Shaping a nanobody against an IrrE N-terminal-like protein

The target was an IrrE N-terminal-like domain-containing protein from Lachnospiraceae, possibly just one domain of the full protein.

Target sequence: MAIINNPFDMVEEAFKNLYPNKSYRAYIDTDVKDDKGEPVFGATLFPEDGSEPTVFISADLILLDSVEILAHELAHVAVGVDVGHGKIWEYEFEKIFKEYNRIGIERFGEPQRE

Starting nanobody: QVQLVESGGGLVQPGGSLRLSCAASGFTGRFEVMGWFRQDPGKEREFVAALNNYRRKTAYADSVKGRFTISRDNAKNTLYLQMNNPKPEDTAVYYCARTYYPFAEYDPEDFSYWGQGTQVTVSS

Here is the predicted structure of the unmutated complex.
């Protein structure tokens, strides 16, 4: 059974539109931590063998924030393990988030101001 | 359409205080790094302070620790720099900067969005 108007699906659709040949798995998890064991809102794991990355999103986020954090993690998938420069990562993040908003406008019309 | 607009600069006496503001508009994401940098004529921009909203951390240059405080008013989408006990060495143009890159640190190259700057002059 699908969740109607699921915004996670729209972020994932935005990513697929922009990067049709990149794959990932995504999970919501109650215990998302970085490589130092500190809590984080999201994480992207690139296996050493080069297989598809895994994205984790914290269960502690409200839904709107979870969508933005998913877009952050998908930007890591888009640029891969060696970003080289933070502006490259940011460019891909902004593309994903812009495409997400475009899909939302296409399906539900422009949002009300305020 | 995105903007960062600094205000609150001016002349301040040593030992006084001054608060800089940076109003942000046109940004849609909420998980970002915002910072203050400063620049003397003919020199590179120097890190002052940063607030990483993604990692919930603050950082300060050693030269300003204990004197300057960075803070944010989320309702107004405004970043502040409280400058207590300023010294003549703090005289510079102060710039607000912002990026969505969650690993941005103290390097100006990590920040994509910049204000126009506000002059702070600490009298001798």
């Amino acid at each position: 059974m699908a969740i109607i108007n699921n915004p996670f699906d729209m972020v994932e659709e935005a990513f697929k539109n922009l990067y049709p040949n990149k794959s990932y798995r995504a999970y919501i998890d109650t215990d998302v931590k970085d490589d130092k064991g500190e809590p984080v809102f999201g994480a992207t794991l690139f296996p050493e063998d080069g297989s598809e990355p895994t994205v984790f999103i914290s269960a502690d986020l409200i839904l709107l924030d979870s969508v933005e954090i998913l877009a952050h993690e998908l930007a890591h998938v888009a640029v891969g393990v060696d970003v080289g420069h933070g502006k490259i990562w940011e460019y891909e993040f902004e593309k994903i988030f812009k495409e997400y908003n475009r899909i939302g406008i296409e399906r539900f019309g422009e949002p009300q101001r305020e | 359409q995105v903007q960062l607009v600094e205000s609150g600069g001016g002349l301040v006496q040593p030992g006084g205080s001054l608060r800089l503001s940076c109003a942000a508009s046109g940004f849609t994401g909420r998980f970002e790094v915002m910072g203050w940098f400063r620049q003397d004529p003919g020199k590179e921009r120097e890190f002052v302070a940063a607030l990483n909203n993604y990692r919930r951390k603050t950082a300060y240059a050693d030269s300003v620790k204990g004197r300057f405080t960075i803070s944010r008013d989320n309702a107004k989408n405004t970043l502040y720099l409280q400058m207590n006990n300023p010294k003549p060495e703090d005289t510079a143009v102060y710039y607000c900067a912002r990026t969505y890159y969650p690993f941005a640190e103290y390097d100006p190259e990590d920040f994509s969005y910049w204000g126009q700057g506000t002059q702070v002059t600490v009298s001798s």

The site lay mainly on target helices, mixing acidic residues (D65, E68, E90, E94) with hydrophobic ones (I69, W89, F93, F97), alongside loop residues F41 and H85. Numbering runs sequentially along each chain, without an antibody scheme, and all mutations are in the nanobody. Every structure and binding outcome here was computed, and none was tested experimentally.

The first design was G29Y/F31L/Y100F. In CDR1, G29 had grazed target E68, and F31 had rested against F41, D65, E68 and I69. In CDR3, Y100 had met E90, F93 and E94. The model judged this design more likely to bind, making it the current lead. The pose shifted: Y29 covered E68, F93 and F97, L31 kept most of its predecessor's partners, and F100 lay against W89, E90 and F93. Nanobody F27 reached F97 and K98, while Y54 lost its hydrogen bonds. Better burial of the target's aromatic patch may explain the gain.

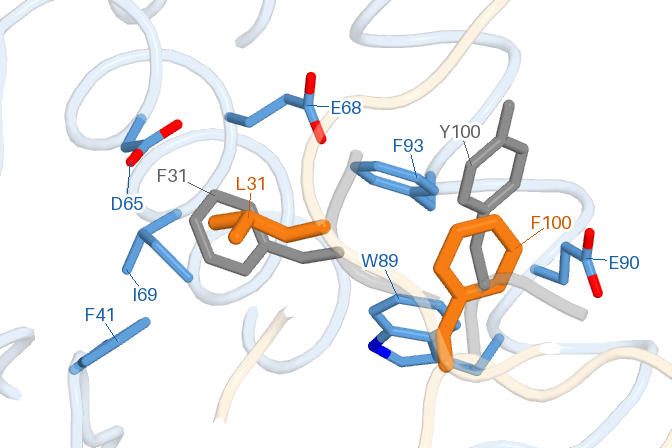
F31L and Y100F near target F41, I69, W89 and F93, with old side chains gray, new ones orange and target residues blue. Each close-up shows one of several predicted models, with close polar atoms joined by dashes; only those that persist from model to model count as bonds in the text.

F27L/Y113E changed the ring beside target F97 and K98 and a CDR3 tyrosine that touched K87 and hydrogen-bonded to E90. Binding became more likely, by the model, and this became the current lead. L27 kept the same partners. E113 formed a salt bridge with K87, which perhaps outweighed its closeness to the like-charged E90.

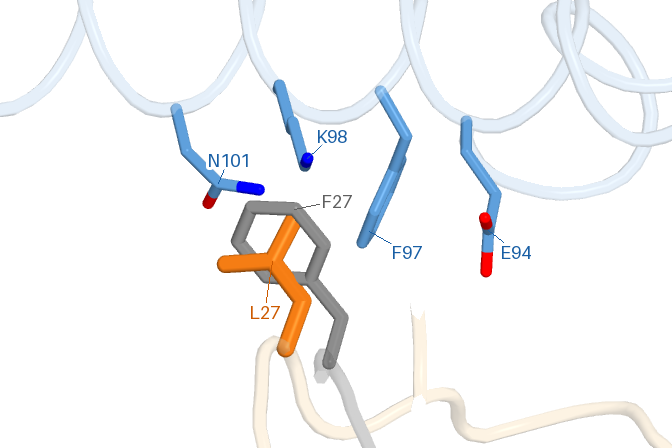
F27L beside target F97 and K98.

L27K/R55K replaced the leucine against target F97 and K98 and a CDR2 arginine that skimmed P39. The result was far less likely to bind, by the model, which could not place it reliably. A lysine at 27 would plausibly suit neither the greasy F97 nor the positive K98.

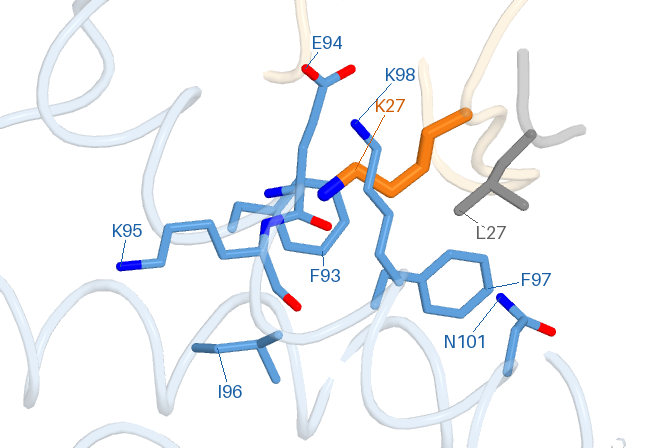
L27K laid onto the earlier design's pose, near target F97 and K98.

L27F/R30S altered that leucine again, along with an arginine that touched target L64 and E68 and made a salt bridge with D65. Predicted binding became much less likely, and the pose was uncertain. Since an earlier lead had carried F27, losing the arginine's charge and reach was the likelier cause.

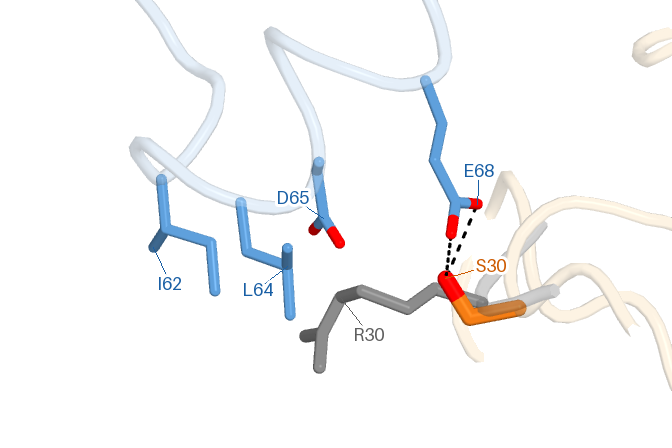
R30S near target L64, D65 and E68.

Y101A/F103D removed CDR3 rings that had leaned on target H85 and V40, respectively. By the model, this design was more likely to bind, and it took over as the current lead. A101 still touched H85, while D103 had no lasting partner. Nanobody R98 lost its salt bridge with E90, and E113 came near the like-charged E94. These contacts did not explain the gain, though both rings were evidently dispensable.

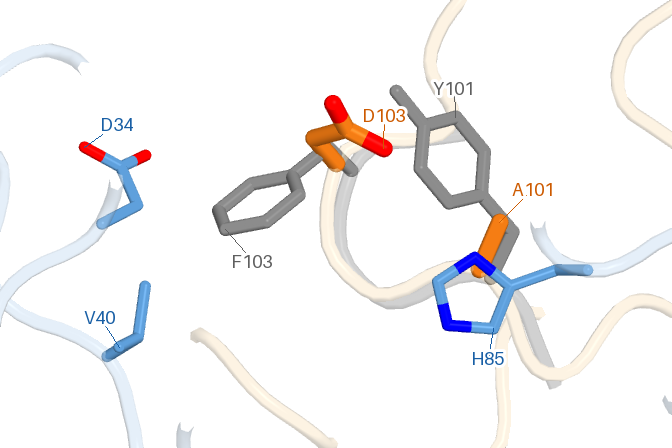
Y101A and F103D with target D34, V40 and H85.

In L27I/Y54H, the leucine by target F97 and K98 changed together with a CDR2 tyrosine resting on F41 and I69. The modeled chance of binding fell sharply. I27 kept its partners, but H54 only brushed the target, and nanobody P102 lost H72. The smaller, more polar ring may have covered the hydrophobic surface poorly.

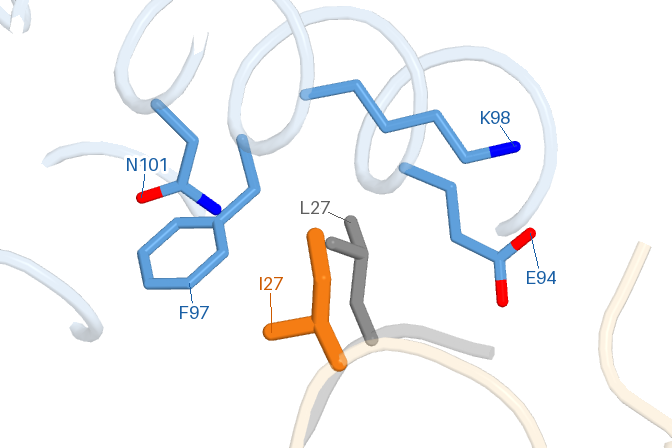
L27I beside target F97 and K98.

L31F/P102S swapped the leucine against target F41, D65 and I69 and the CDR3 proline against H72 and H85. The model rated the pair far less likely to bind. F31 retained the leucine's contacts but appeared to displace nanobody Y54 from F41, and S102 merely grazed V40. Crowding at 31 or losing proline's rigid ring could have been responsible.

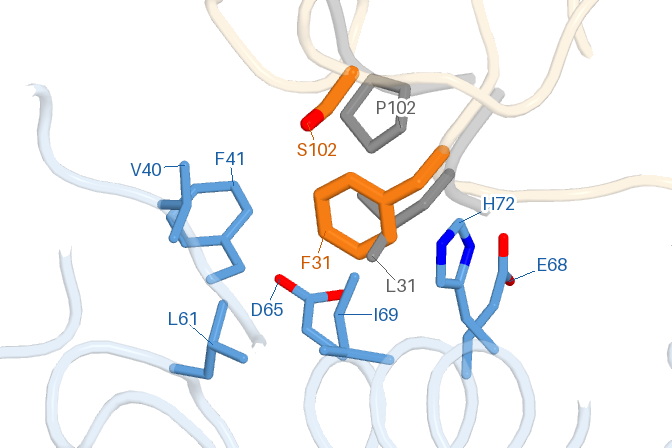
L31F and P102S near target V40, F41, I69 and H72.

F100T/P102V changed the same proline and the phenylalanine lying on target W89, E90 and F93. Binding was much less likely, by the model, and no dependable pose emerged. Threonine probably covered too little of the aromatic patch, while valine may have loosened the loop.

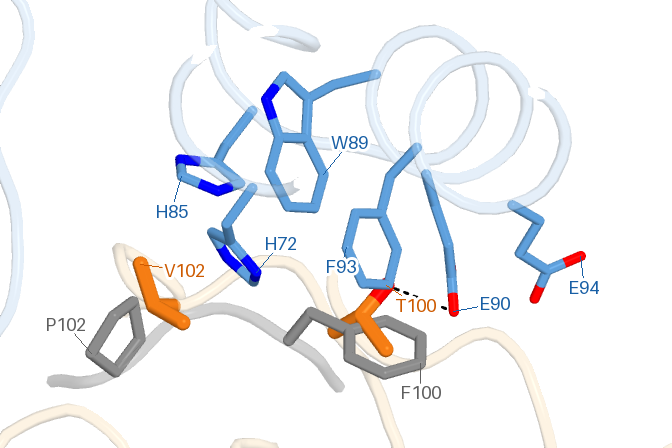
F100T and P102V among target H72, H85, W89 and F93.

Y29I/L31F exchanged the tyrosine spanning target E68, F93 and F97 and the leucine beside F41 and I69. This design was predicted to be far less likely to bind. I29 kept the aromatic partners but lost E68, suggesting too short a reach. F31 kept the leucine's contacts, and again nanobody Y54 left F41.

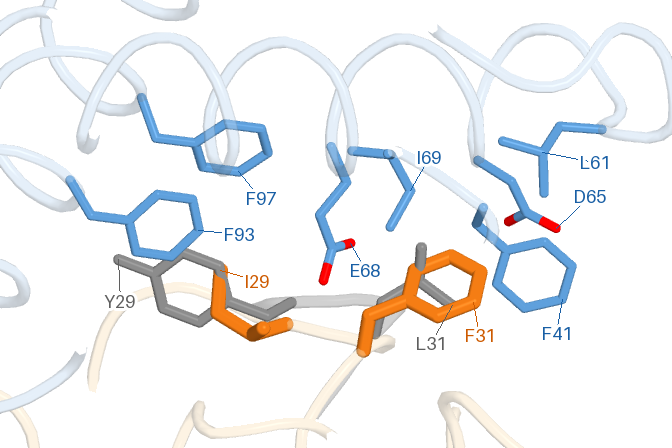
Y29I and L31F with target F41, E68, I69, F93 and F97.

Y29H/R98E/S112G combined a change to that tyrosine with two in CDR3, where R98 had a salt bridge with target E94 and S112 a hydrogen bond to E90. The model found binding much less likely and settled on no clear arrangement. E98 would be expected to repel the acidic helix, although the other mutations may also have hurt.

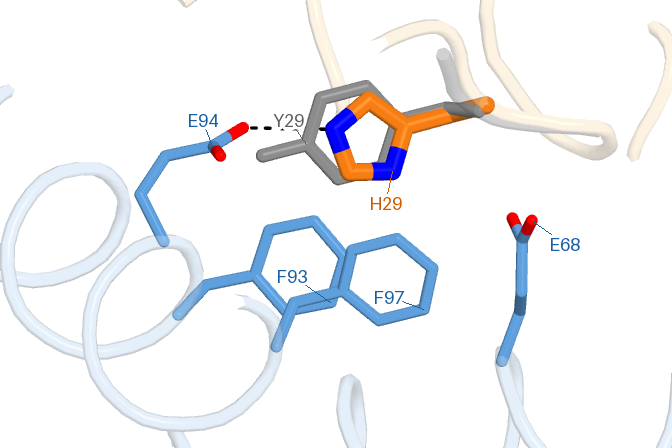
Y29H near target E68, F93 and F97.

Y54W/R55H/P102S involved the tyrosine on target F41 and I69, an arginine with no stable partner, and the proline on H72 and H85. Its predicted likelihood of binding dropped steeply. W54 added H72, but nanobody L31 lost F41, and neither H55 nor S102 held a contact. The larger ring seemingly did not make up for these losses.

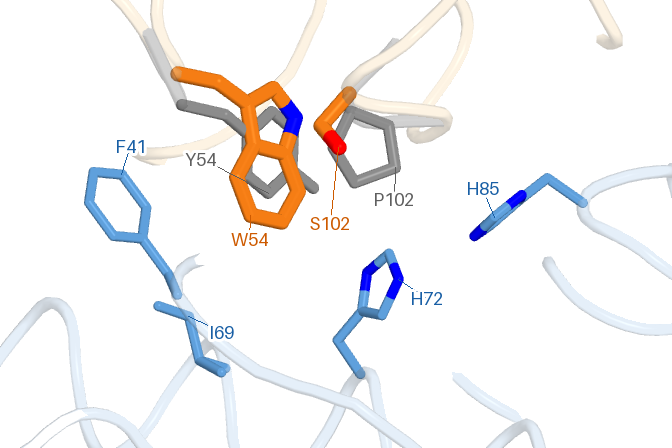
Y54W and P102S with target F41, I69, H72 and H85.

Y29K/F100W replaced both aromatic residues that met target F93, one also touching F97 and the other W89. By the model, it was far less likely to bind, with no trustworthy pose. Lysine offers no flat face for these rings, and tryptophan may have been too bulky.

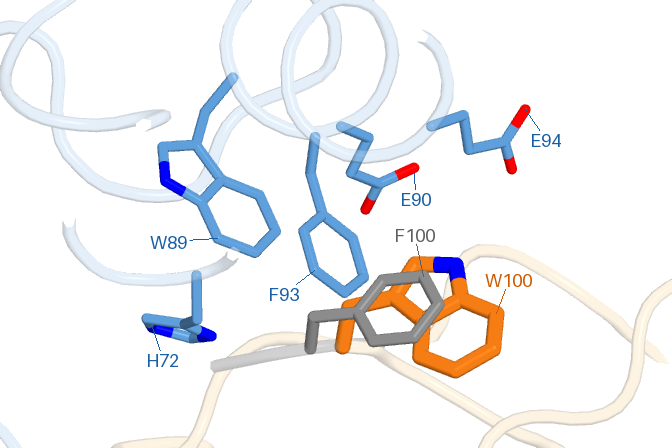
F100W near target W89, E90 and F93.

F100I/A101G altered the phenylalanine on target W89, E90 and F93 and the alanine on H85. Modeled binding was much less likely, and the nanobody's position was unresolved. Hydrophobicity alone may not suffice at 100, though glycine could also have made the loop too flexible.

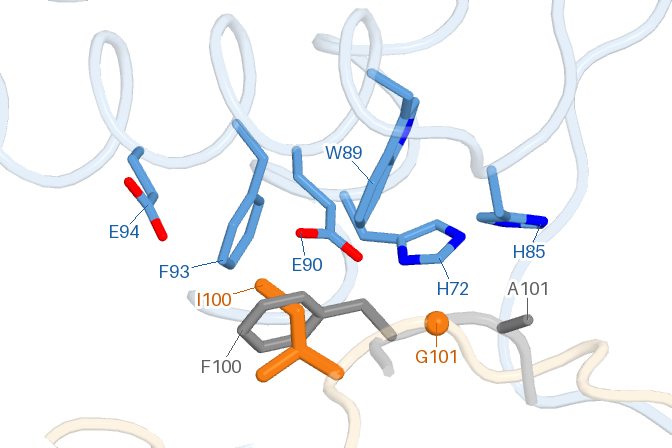
F100I and A101G near target H85, W89 and F93.

L31N/F100W changed the leucine against target F41, D65 and I69 and the phenylalanine against W89 and F93. The model considered it far less likely to bind. N31 hydrogen-bonded to D65 and E68, and W100 reached H85. However, N31 and nanobody Y54 were both off F41, L27 lost F97, and R98 lost E94. The new contacts apparently came at the expense of more useful ones.

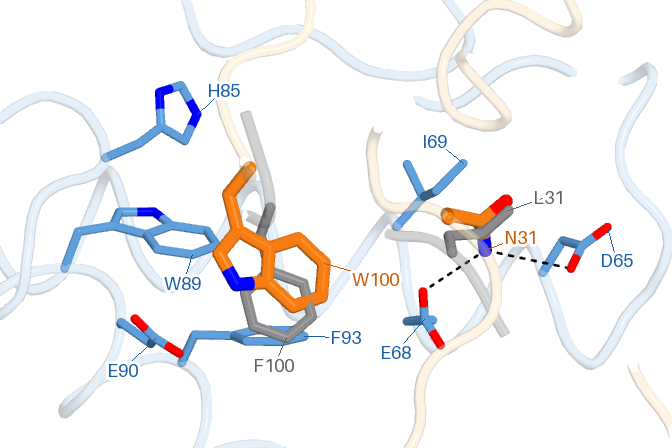
L31N and F100W with target D65, E68, H85, W89 and F93.

R30K/F100V substituted the arginine paired with target D65 and the ring on W89 and F93. Binding looked much less likely to the model, which gave no reliable placement. Lysine kept the charge, so the small valine was a natural suspect, but arginine's shape might also have mattered.

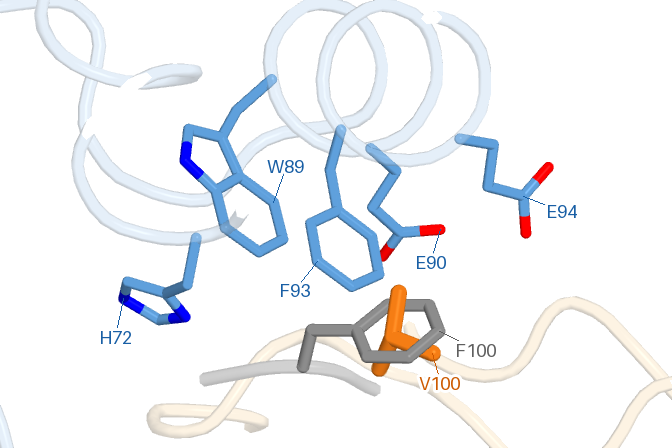
F100V near target W89, E90 and F93.

N53Y/Y54F/R98F changed a CDR2 asparagine that brushed target F41, the tyrosine on F41 and I69, and the arginine paired with E94. This combination was far less likely to bind, by the model. Y53 found no consistent partner, F54 traded F41 for H72, and F98 only skimmed E90. Nanobody L27 and L31 also lost contacts, suggesting disruption across the interface.

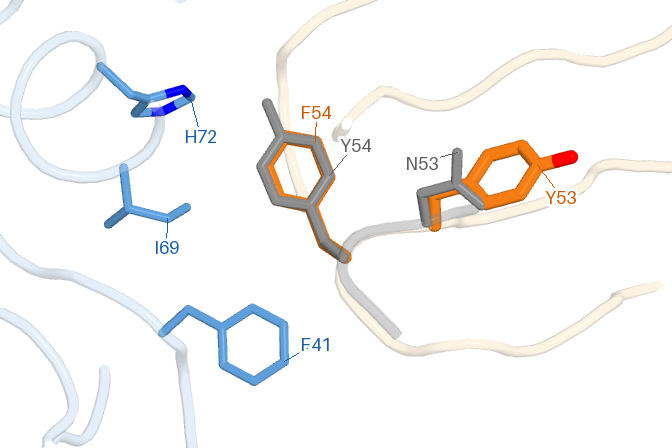
N53Y and Y54F near target F41, I69 and H72.

The best design was therefore the lead that gained Y101A/F103D, carrying F27L/G29Y/F31L/Y100F/Y101A/F103D/Y113E in all. Its interface was confidently modeled, and it was predicted to be far more likely to bind than the starting nanobody.

Final sequence: QVQLVESGGGLVQPGGSLRLSCAASGLTYRLEVMGWFRQDPGKEREFVAALNNYRRKTAYADSVKGRFTISRDNAKNTLYLQMNNPKPEDTAVYYCARTFAPDAEYDPEDFSEWGQGTQVTVSS

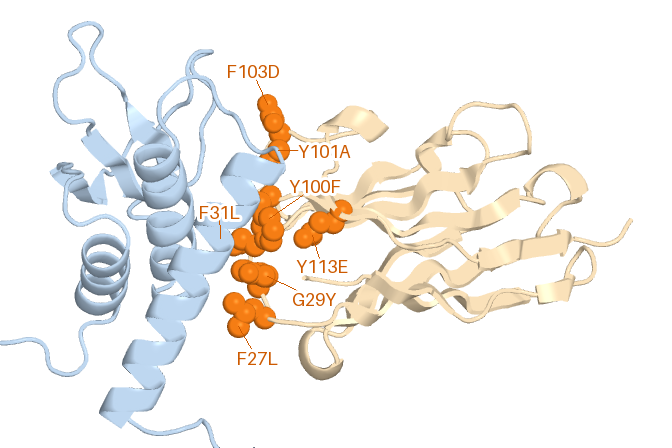
The final complex, with the target pale blue, the nanobody pale orange and side chains that differ from the start as orange spheres.

Mutations always came in groups, so preferences at single positions remain inferences. The predictions favored covering the target's W89, F93 and F97 with six-membered rings at nanobody positions 29 (tyrosine) and 100 (phenylalanine), with leucine at 27 beside them. Target F41 and I69 were best served by L31 and Y54, and H72 and H85 by P102, while 101 and 103 needed no ring. The acidic residues favored arginines at 30 and 98, facing D65 and E94, and a serine at 112 for E90. E113 was tolerated near these acids, though its salt bridge with K87 did not persist.

The predictions argued against lysine at 27 or 29, small branched residues or tryptophan at 100, and giving up either arginine or the proline. They also disfavored adding bulk or hydrogen bonds where doing so uncovered target F41.